User: I have two sequences, a target and a nanobody that is to bind it. The target is a TonB-dependent receptor from Bacteroidia, and the chain may be only one domain of it.
Target: MRTFLIATIAMMLTISASATEKEKNTTVSESESSSVMVISGTITDSLTGEPLAGVEVQIEGAGVKSYTNFDGNFTFKDLTPGEYKLVTSYISYDKATEPLILNERETKVKIELENSK
Nanobody, starting design: QVQLQESGGGLVQAGGSLRLSCAASGRTSSIYSMGWFRQAPGKEREFVATVSLRGGSTVYADFVKGRFTLSRDNAKNMVYLQMNSLKPEDTAVYYCGAQDLRILITDLSSIKYWGQGTQVTVSS

This is the structural model for those sequences.
Amino acid sequence: MRTFLIATIAMMLTISASATEKEKNTTVSESESSSVMVISGTITDSLTGEPLAGVEVQIEGAGVKSYTNFDGNFTFKDLTPGEYKLVTSYISYDKATEPLILNERETKVKIELENSK
Amino acid sequence: QVQLQESGGGLVQAGGSLRLSCAASGRTSSIYSMGWFRQAPGKEREFVATVSLRGGSTVYADFVKGRFTLSRDNAKNMVYLQMNSLKPEDTAVYYCGAQDLRILITDLSSIKYWGQGTQVTVSS
């Protein structure tokens, strides 16, 4: 039922850009810039569920970083579709590094950090 | 090598309730999260809800608005989607999805394992 996937049959010849399915429709089907993607999320303690403020969040591959607010929230705007790594750093917590595939205009994440022992 | 099996779909009148179940089998120790996605006729598959099998954190799509509740039973490798106050717009095939990344994420491209789907039909 993924109508976009049916177009991929012809897109198999698009050897270079098969990283994103949306490129099968690239020319004008996306009148807005394809660079407008948002990822937002929340970081919590894995045991207590409490939001963690001041966590450094870095999107490797995009060269940007941010810090969580007092509700544990963060946001990155103006990302392009692609593969990245989401890296979190917080004192007394294990560092979290996870691959991240952005393919939708808005993506929500939630990260549960484990306290270091 | 994880297999997901959905159950609990069916026909229900608007305002009614259904409870979907997803059972995971195989190498289930590698799964970080399990969740639900849906695909209505003529539409793309969309995120509904996901839960961490480790910490129990949940993420819900905005359209859920408290009508659906996702729960888990780690001992049985099961997740359940309690769907209340169902609307005709909720008519779709509901798919269970699982991933091994340590992030709850709403993007379908991060889902590694899919079930075969269960039909939910809400009549007016």
Where does the nanobody sit, and what holds it there? I'm numbering each chain sequentially from its first residue.

Reply: Everything here is computed: the structures are predictions, and so are the verdicts on binding drawn from them. Nothing has been measured.

In the model, the nanobody lies along target strands that include Glu98 to Leu102 and Glu106 to Glu112, plus nearby loop residues Asn103, Glu104 and Glu114. The surface mixes charged side chains, mainly glutamates and lysines, with greasy ones such as Ile101, Val109 and Ile111.

Binder CDR3 does much of the work. Leu104 and Thr106 pair backbone to backbone with target Lys110 and Lys108, Ile103 and Ile105 pack on the strands, and Asp107 and Ser109 reach the Asn103 loop. CDR2 gathers around target Glu112, where Ser52, Gly55, Gly56 and Ser57 all hydrogen-bond, while Arg54 forms a salt bridge with Glu114. Tyr32 in CDR1 also hydrogen-bonds to Glu112.

User: Trial 1 is Tyr32→Trp, in CDR1. Weaker or stronger: the binder with this mutation?

Reply: Much weaker, by prediction. Tyr32 hydrogen-bonds to target Glu112 in the template. With Trp32 the model finds no placement it can trust, so there are no new contacts to read. Trp keeps an aromatic ring but is bulkier and lacks the hydroxyl, which may be why it doesn't suit this spot. The template is unchanged.

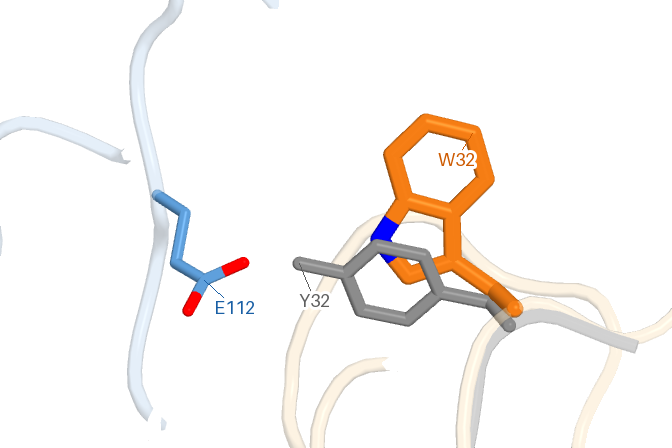
Tyr32→Trp beside target Glu112, with the old side chain in gray, the new one in orange and the target residue in blue. Only one of the repeated predictions is pictured each time, with dashes for its possible hydrogen bonds; a bond that most other predictions lack is treated as absent in the text.

User: Trial 2 combines three CDR3 mutations, Leu104→Asp/Ile105→Arg/Leu108→Ser. I'm deciding whether to order this variant. Is it predicted to bind better or worse than the template?

Reply: Worse; predicted binding drops sharply. In the template, Leu104 packs on target Lys110 and pairs with its backbone, Ile105 packs on Thr107 and Val109, and the backbone of Leu108 hydrogen-bonds to Glu104. The variant has no reliable pose. All three mutations swap a greasy side chain for a polar or charged one, which probably costs packing, but the trial can't say which matters most. The template stays.

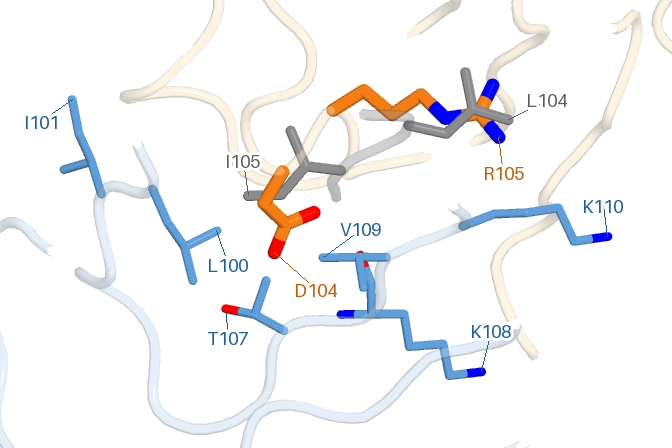
Leu104→Asp and Ile105→Arg laid onto the earlier design's pose, near target Leu100, Ile101, Thr107, Lys108, Val109 and Lys110.

User: Trial 3 is Ser109→Val, late in CDR3. Choose one label for its predicted effect: beneficial, detrimental or neutral.

Reply: Detrimental, and strongly so in the prediction. Ser109 packs on target Ile101 and hydrogen-bonds to Asn103. Val is only a little larger and could in principle suit Ile101, but its side chain cannot hydrogen-bond to Asn103. That loss is a plausible reason, though the variant's own contacts can't be read with confidence. The template is kept.

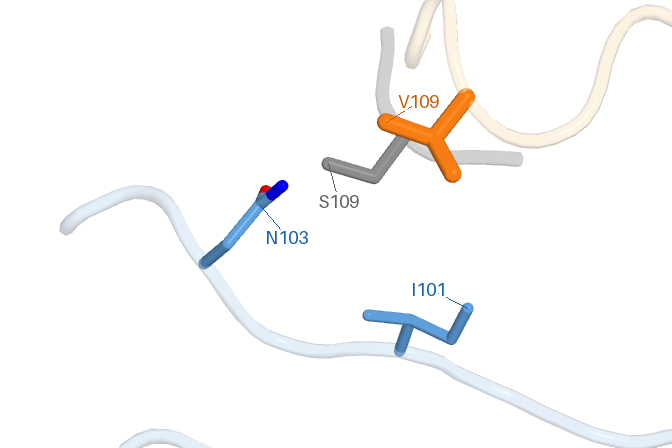
Ser109→Val beside target Ile101 and Asn103.

User: Trial 4 joins Tyr32→His/Thr106→Asp/Asp107→Glu, one mutation in CDR1 and two in CDR3. Is it correct to say that this variant is predicted to outperform the template?

Reply: Incorrect; it is predicted to do far worse. The template has Tyr32 on target Glu112, Thr106 paired with Lys108, and Asp107 hydrogen-bonding to the backbone of Asn103 and Glu104. No dependable pose replaces these. Asp106 would bring a negative charge near positive Lys108, and Glu107 keeps the charge of Asp107 on a longer side chain, so simple charge matching doesn't foretell the result. The blame can't be divided among the three, and the template stands.

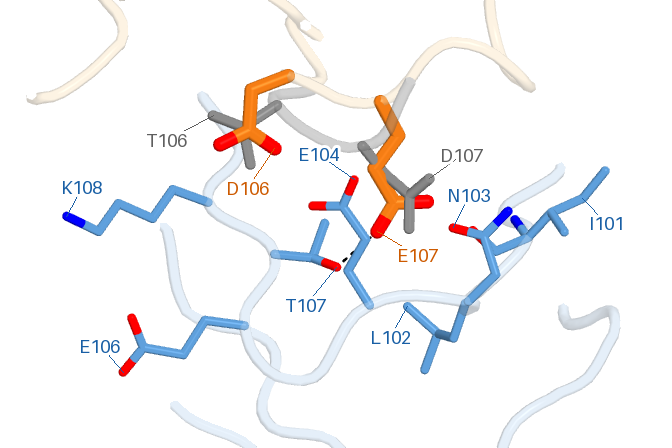
Thr106→Asp and Asp107→Glu near target Ile101, Leu102, Asn103, Glu104, Glu106, Thr107 and Lys108.

User: Trial 5 is Tyr32→Ala/Gly55→Lys/Leu108→Arg, touching all three CDRs. True or false: compared with the template, it changes predicted binding very little.

Reply: False; predicted binding deteriorates badly. Tyr32 and the backbone of Gly55 both hydrogen-bond to target Glu112, and the backbone of Leu108 does so to Glu104. The two added positive charges might be expected to like those glutamates, yet the model finds no trustworthy pose. Ala32 certainly gives up the tyrosine's side-chain hydrogen bond, but how much each mutation contributes is unknown. The template doesn't change.

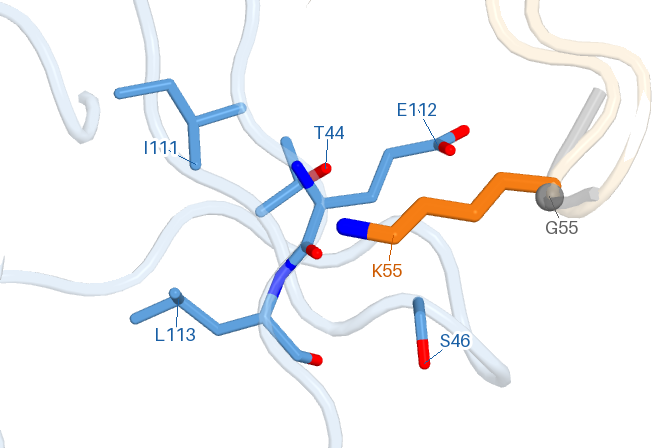
Gly55→Lys laid onto the earlier design's pose, near target Thr44, Ser46, Ile111, Glu112 and Leu113.

User: Trial 6 is Ser52→Pro, in CDR2. Is the binder with it predicted to be weaker or stronger?

Reply: Weaker, by a wide margin. Ser52 hydrogen-bonds to target Glu112 in the template. Proline's side chain has no polar group to do that, which likely contributes, and the variant gets no confident placement. The template remains as it was.

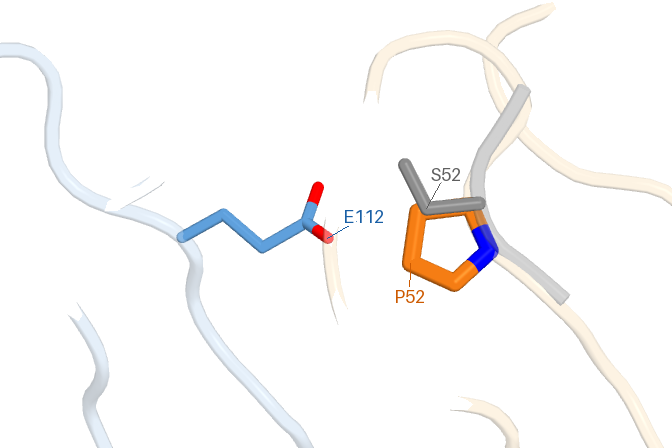
Ser52→Pro laid onto the earlier design's pose, beside target Glu112.

User: Trial 7 is Leu104→Arg, in the middle of CDR3. If I were deciding whether to order it, should I expect better or worse binding than the template?

Reply: Worse; the predicted drop is large. Leu104 packs on target Lys110 and pairs with its backbone. Arg104 would place a positive charge near a lysine that is also positive, and repulsion may be part of the problem. The model offers no reliable pose to check this against. The template holds.

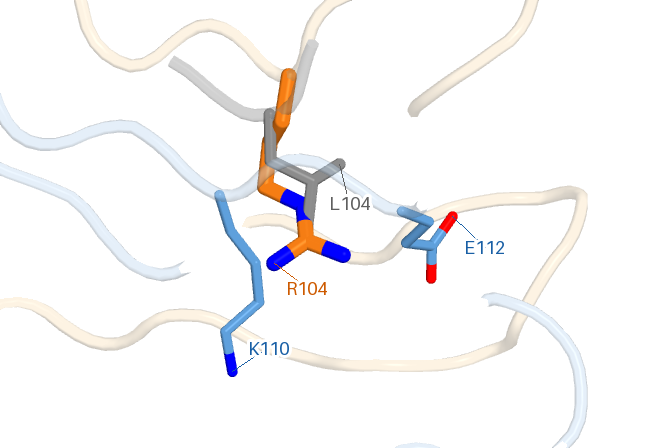
Leu104→Arg laid onto the earlier design's pose, near target Lys110 and Glu112.

User: Trial 8 is Arg102→Lys, near the start of CDR3. Which label fits the prediction: beneficial, detrimental or neutral?

Reply: Beneficial, with a large predicted gain. Before and after, residue 102 packs on target Glu98 and its backbone hydrogen-bonds there. Both side chains are positive, which suits a glutamate, but that is no difference between them. The listed contacts don't explain the gain. Lys102 joins the template.

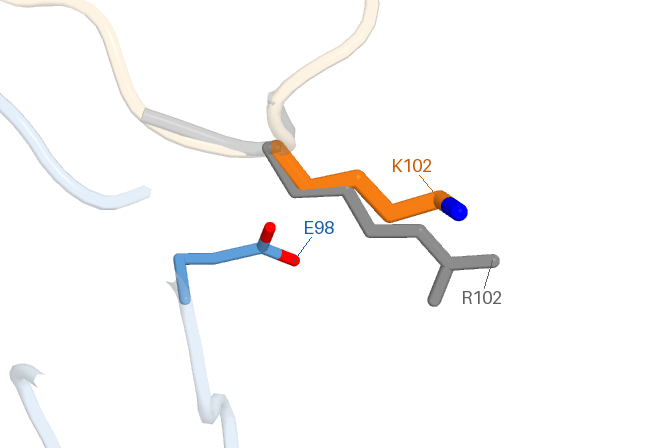
Arg102→Lys beside target Glu98.

User: Trial 9 is Leu101→Ile, right next to it. Is it correct to say that this variant is predicted to outperform the template, now with Lys102?

Reply: Correct; it is predicted to bind better. Leu101 packs on target Pro99, while Ile101 packs on both Pro99 and Glu98. The two side chains are equally greasy and alike in size, so the difference may lie in shape, with the extra packing on Glu98 helping. Ile101 is carried forward alongside Lys102.

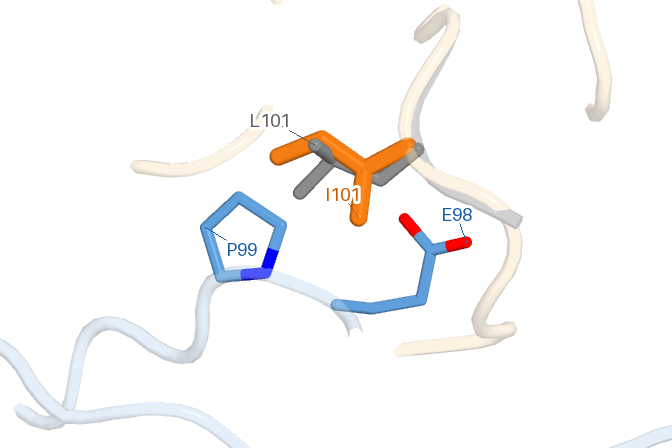
Leu101→Ile beside target Glu98 and Pro99.

User: Trial 10 returns to CDR1 with Tyr32→Lys. True or false: predicted binding hardly changes.

Reply: False; predicted binding deteriorates, though less drastically than with Trp32. Tyr32's hydrogen bond to target Glu112 goes, and Lys32 makes no lasting contact with the target. An opposite charge near Glu112 is evidently not enough in the model. Perhaps the site wants the tyrosine's ring and hydroxyl together. The template keeps Tyr32.

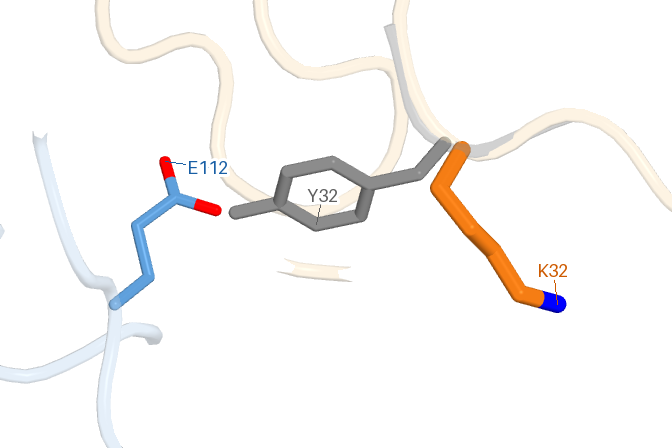
Tyr32→Lys beside target Glu112.

User: Trial 11 is Ser52→Arg, in CDR2. Weaker or stronger, by prediction?

Reply: Much weaker. Ser52's hydrogen bond to target Glu112 is replaced by nothing that can be read reliably. Arg has the right charge for a glutamate, but it is far larger than Ser, and size may be what hurts here. The template keeps Ser52.

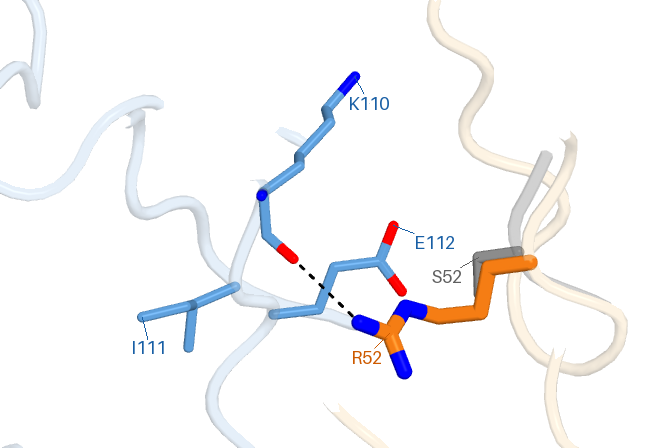
Ser52→Arg near target Lys110, Ile111 and Glu112.

User: Trial 12 is Gly56→Ser, also in CDR2. For someone deciding whether to order it, is predicted binding better or worse than the template's?

Reply: Worse, by a large predicted margin. Residue 56 itself keeps its backbone hydrogen bond to target Glu112. The losses are next door: Arg54's salt bridge with Glu114 and Gly55's backbone hydrogen bond to Glu112. Adding a side chain where glycine has none may disturb this tight stretch. Gly56 stays in the template.

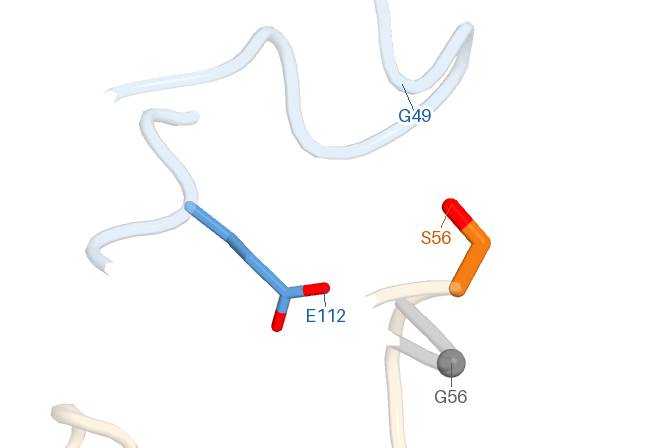
Gly56→Ser near target Gly49 and Glu112.

User: Trial 13 is Leu104→Asn, in CDR3. Beneficial, detrimental or neutral, as predicted?

Reply: Detrimental, and heavily so. Leu104 packs on target Lys110 and pairs with its backbone, while Asn104 yields no dependable pose. Asn is uncharged, so charge repulsion can't be the reason here. Losing a greasy side chain is the likelier one, and it would also fit Arg104. Leu104 remains.

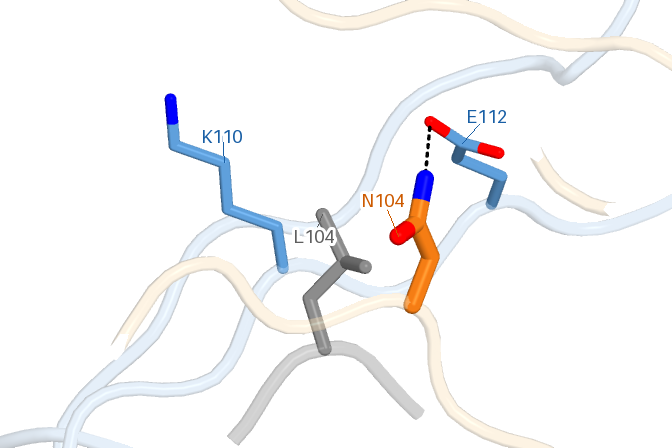
Leu104→Asn near target Lys110 and Glu112.

User: Trial 14 is Ser52→Asn, in CDR2. Is it correct that this variant is predicted to outperform the template?

Reply: Incorrect; it is predicted to fall far short. Asn can hydrogen-bond, as Ser52 does to target Glu112, yet the model gives it no trustworthy placement. Polarity alone therefore seems insufficient, and the larger side chain may be the trouble. The template is untouched.

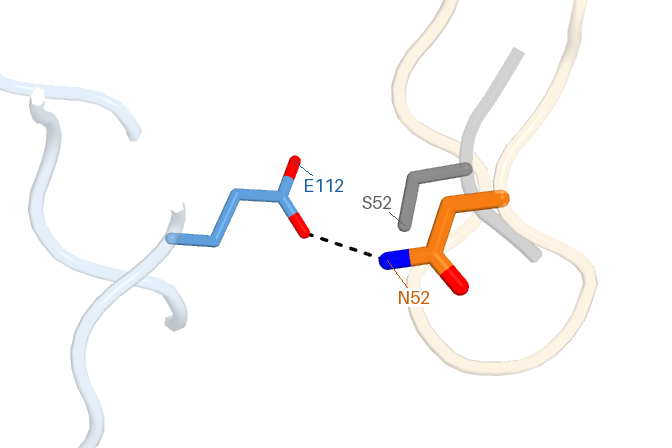
Ser52→Asn beside target Glu112.

User: Trial 15 groups three CDR3 mutations, Ile105→Thr/Thr106→Ser/Ser110→Asn. True or false: predicted binding changes very little.

Reply: False; predicted binding improves. Ile105 packs on target Thr107 and Val109, whereas Thr105 packs on Leu100. Ser106 keeps all of Thr106's contacts with Lys108. Ser110 has no steady contact, but the side chain of Asn110 hydrogen-bonds to the backbone of Ile101 and packs there. Elsewhere, binder Val59 now also packs on Lys108. Asn110's new contacts may help, but the three mutations aren't separated. All three enter the template, beside Ile101 and Lys102.

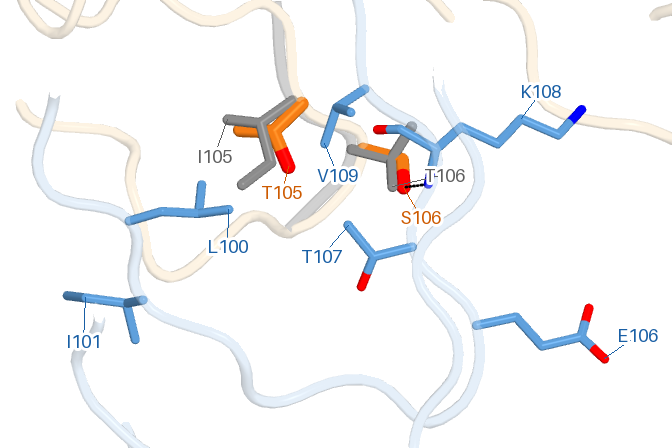
Ile105→Thr and Thr106→Ser near target Leu100, Ile101, Glu106, Thr107, Lys108 and Val109.

User: Trial 16 is Arg54→Glu, in CDR2. Is the binder with it predicted to be weaker or stronger?

Reply: Neither; it is predicted to be about the same. Arg54's salt bridge with target Glu114 disappears, and Glu54 makes only slight contact with Glu112. Putting a negative charge among glutamates looks unfavorable, so the level result suggests that the salt bridge adds little in the model. With no gain, the template keeps Arg54.

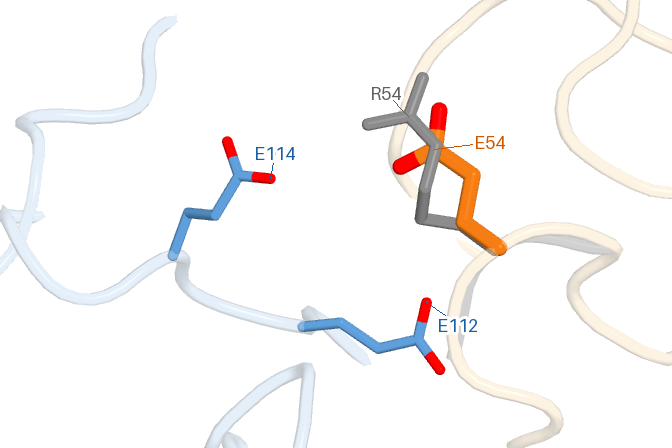
Arg54→Glu near target Glu112 and Glu114.

User: Trial 17 is Ser52→Arg/Gln99→Thr/Asp107→Gly, spanning CDR2 and CDR3. Would ordering it be expected to give better or worse binding than the template?

Reply: Neither; predicted binding is about the same. Arg52 forms salt bridges with target Glu112 and Glu114, Thr105 hydrogen-bonds to the backbone of Lys108, and Leu108's backbone bonds to Glu104. Against that, Tyr32, Gly55 and Gly56 lose their hydrogen bonds to Glu112, and Gly107 keeps only a faint touch on Glu104 and Thr107 where Asp107 had hydrogen bonds. Residue 99 has no steady contact either way. Gains and losses may offset each other, but the mutations can't be judged singly. The template stays.

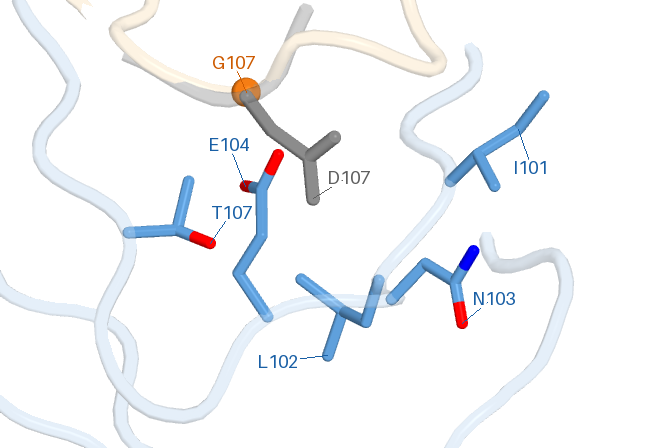
Asp107→Gly near target Ile101, Leu102, Asn103, Glu104 and Thr107.

User: Which design comes out best overall?

Reply: The template from trial 15, carrying Leu101→Ile/Arg102→Lys/Ile105→Thr/Thr106→Ser/Ser110→Asn. It is predicted to bind far better than the starting design, with a confident modelled interface.
Final design: QVQLQESGGGLVQAGGSLRLSCAASGRTSSIYSMGWFRQAPGKEREFVATVSLRGGSTVYADFVKGRFTLSRDNAKNMVYLQMNSLKPEDTAVYYCGAQDIKILTSDLSNIKYWGQGTQVTVSS

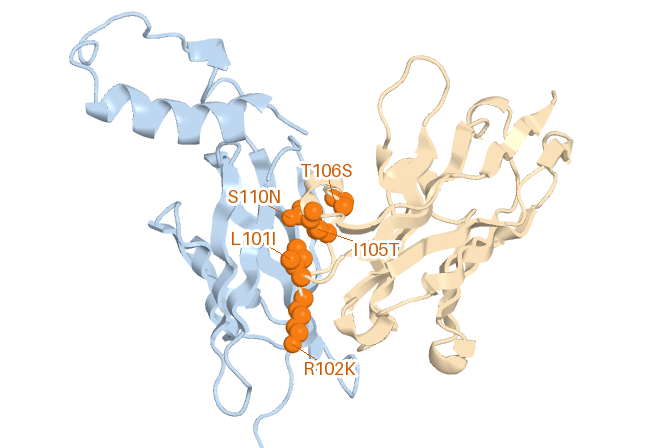
The whole final complex, with the target in pale blue, the binder in pale orange and the side chains that differ from the start as orange spheres.

User: So what does this target want from a binder?

Reply: The predictions favor a CDR3 that pairs with the target's Lys108 and Lys110 while CDR1 and CDR2 gather around Glu112.

In CDR3, position 104 should stay greasy: Arg and Asn each fail alone, and Asp fails in a group. Position 101 favors Ile over Leu, against Pro99 and Glu98. Position 102 favors Lys over Arg beside Glu98, for reasons the contacts don't show. Ser109 suits Ile101 and Asn103 better than Val does. Thr105, Ser106 and Asn110 are favored as a set, with their separate shares unknown.

Around Glu112, Tyr32 is the safest choice. Trp and Lys each do worse alone, and His and Ala appear only in losing groups. Gly56 is best left without a side chain. Ser52 is favored over Pro, Asn or Arg as single mutations, though Arg52 holds level when combined with Thr99 and Gly107, so it isn't ruled out in every setting.

Some positions look more forgiving or remain unsettled. Arg54 can become Glu at no predicted cost. Gly55, Asp107 and Leu108 were changed only in groups, so their own weight is unclear.

What to avoid, then, is a polar or charged residue at 104, bulk at 52 or 56, and trust in charge matching alone: Lys32 and Arg52 both face a glutamate, and neither helps by itself. Whether any of these designs truly binds remains unknown.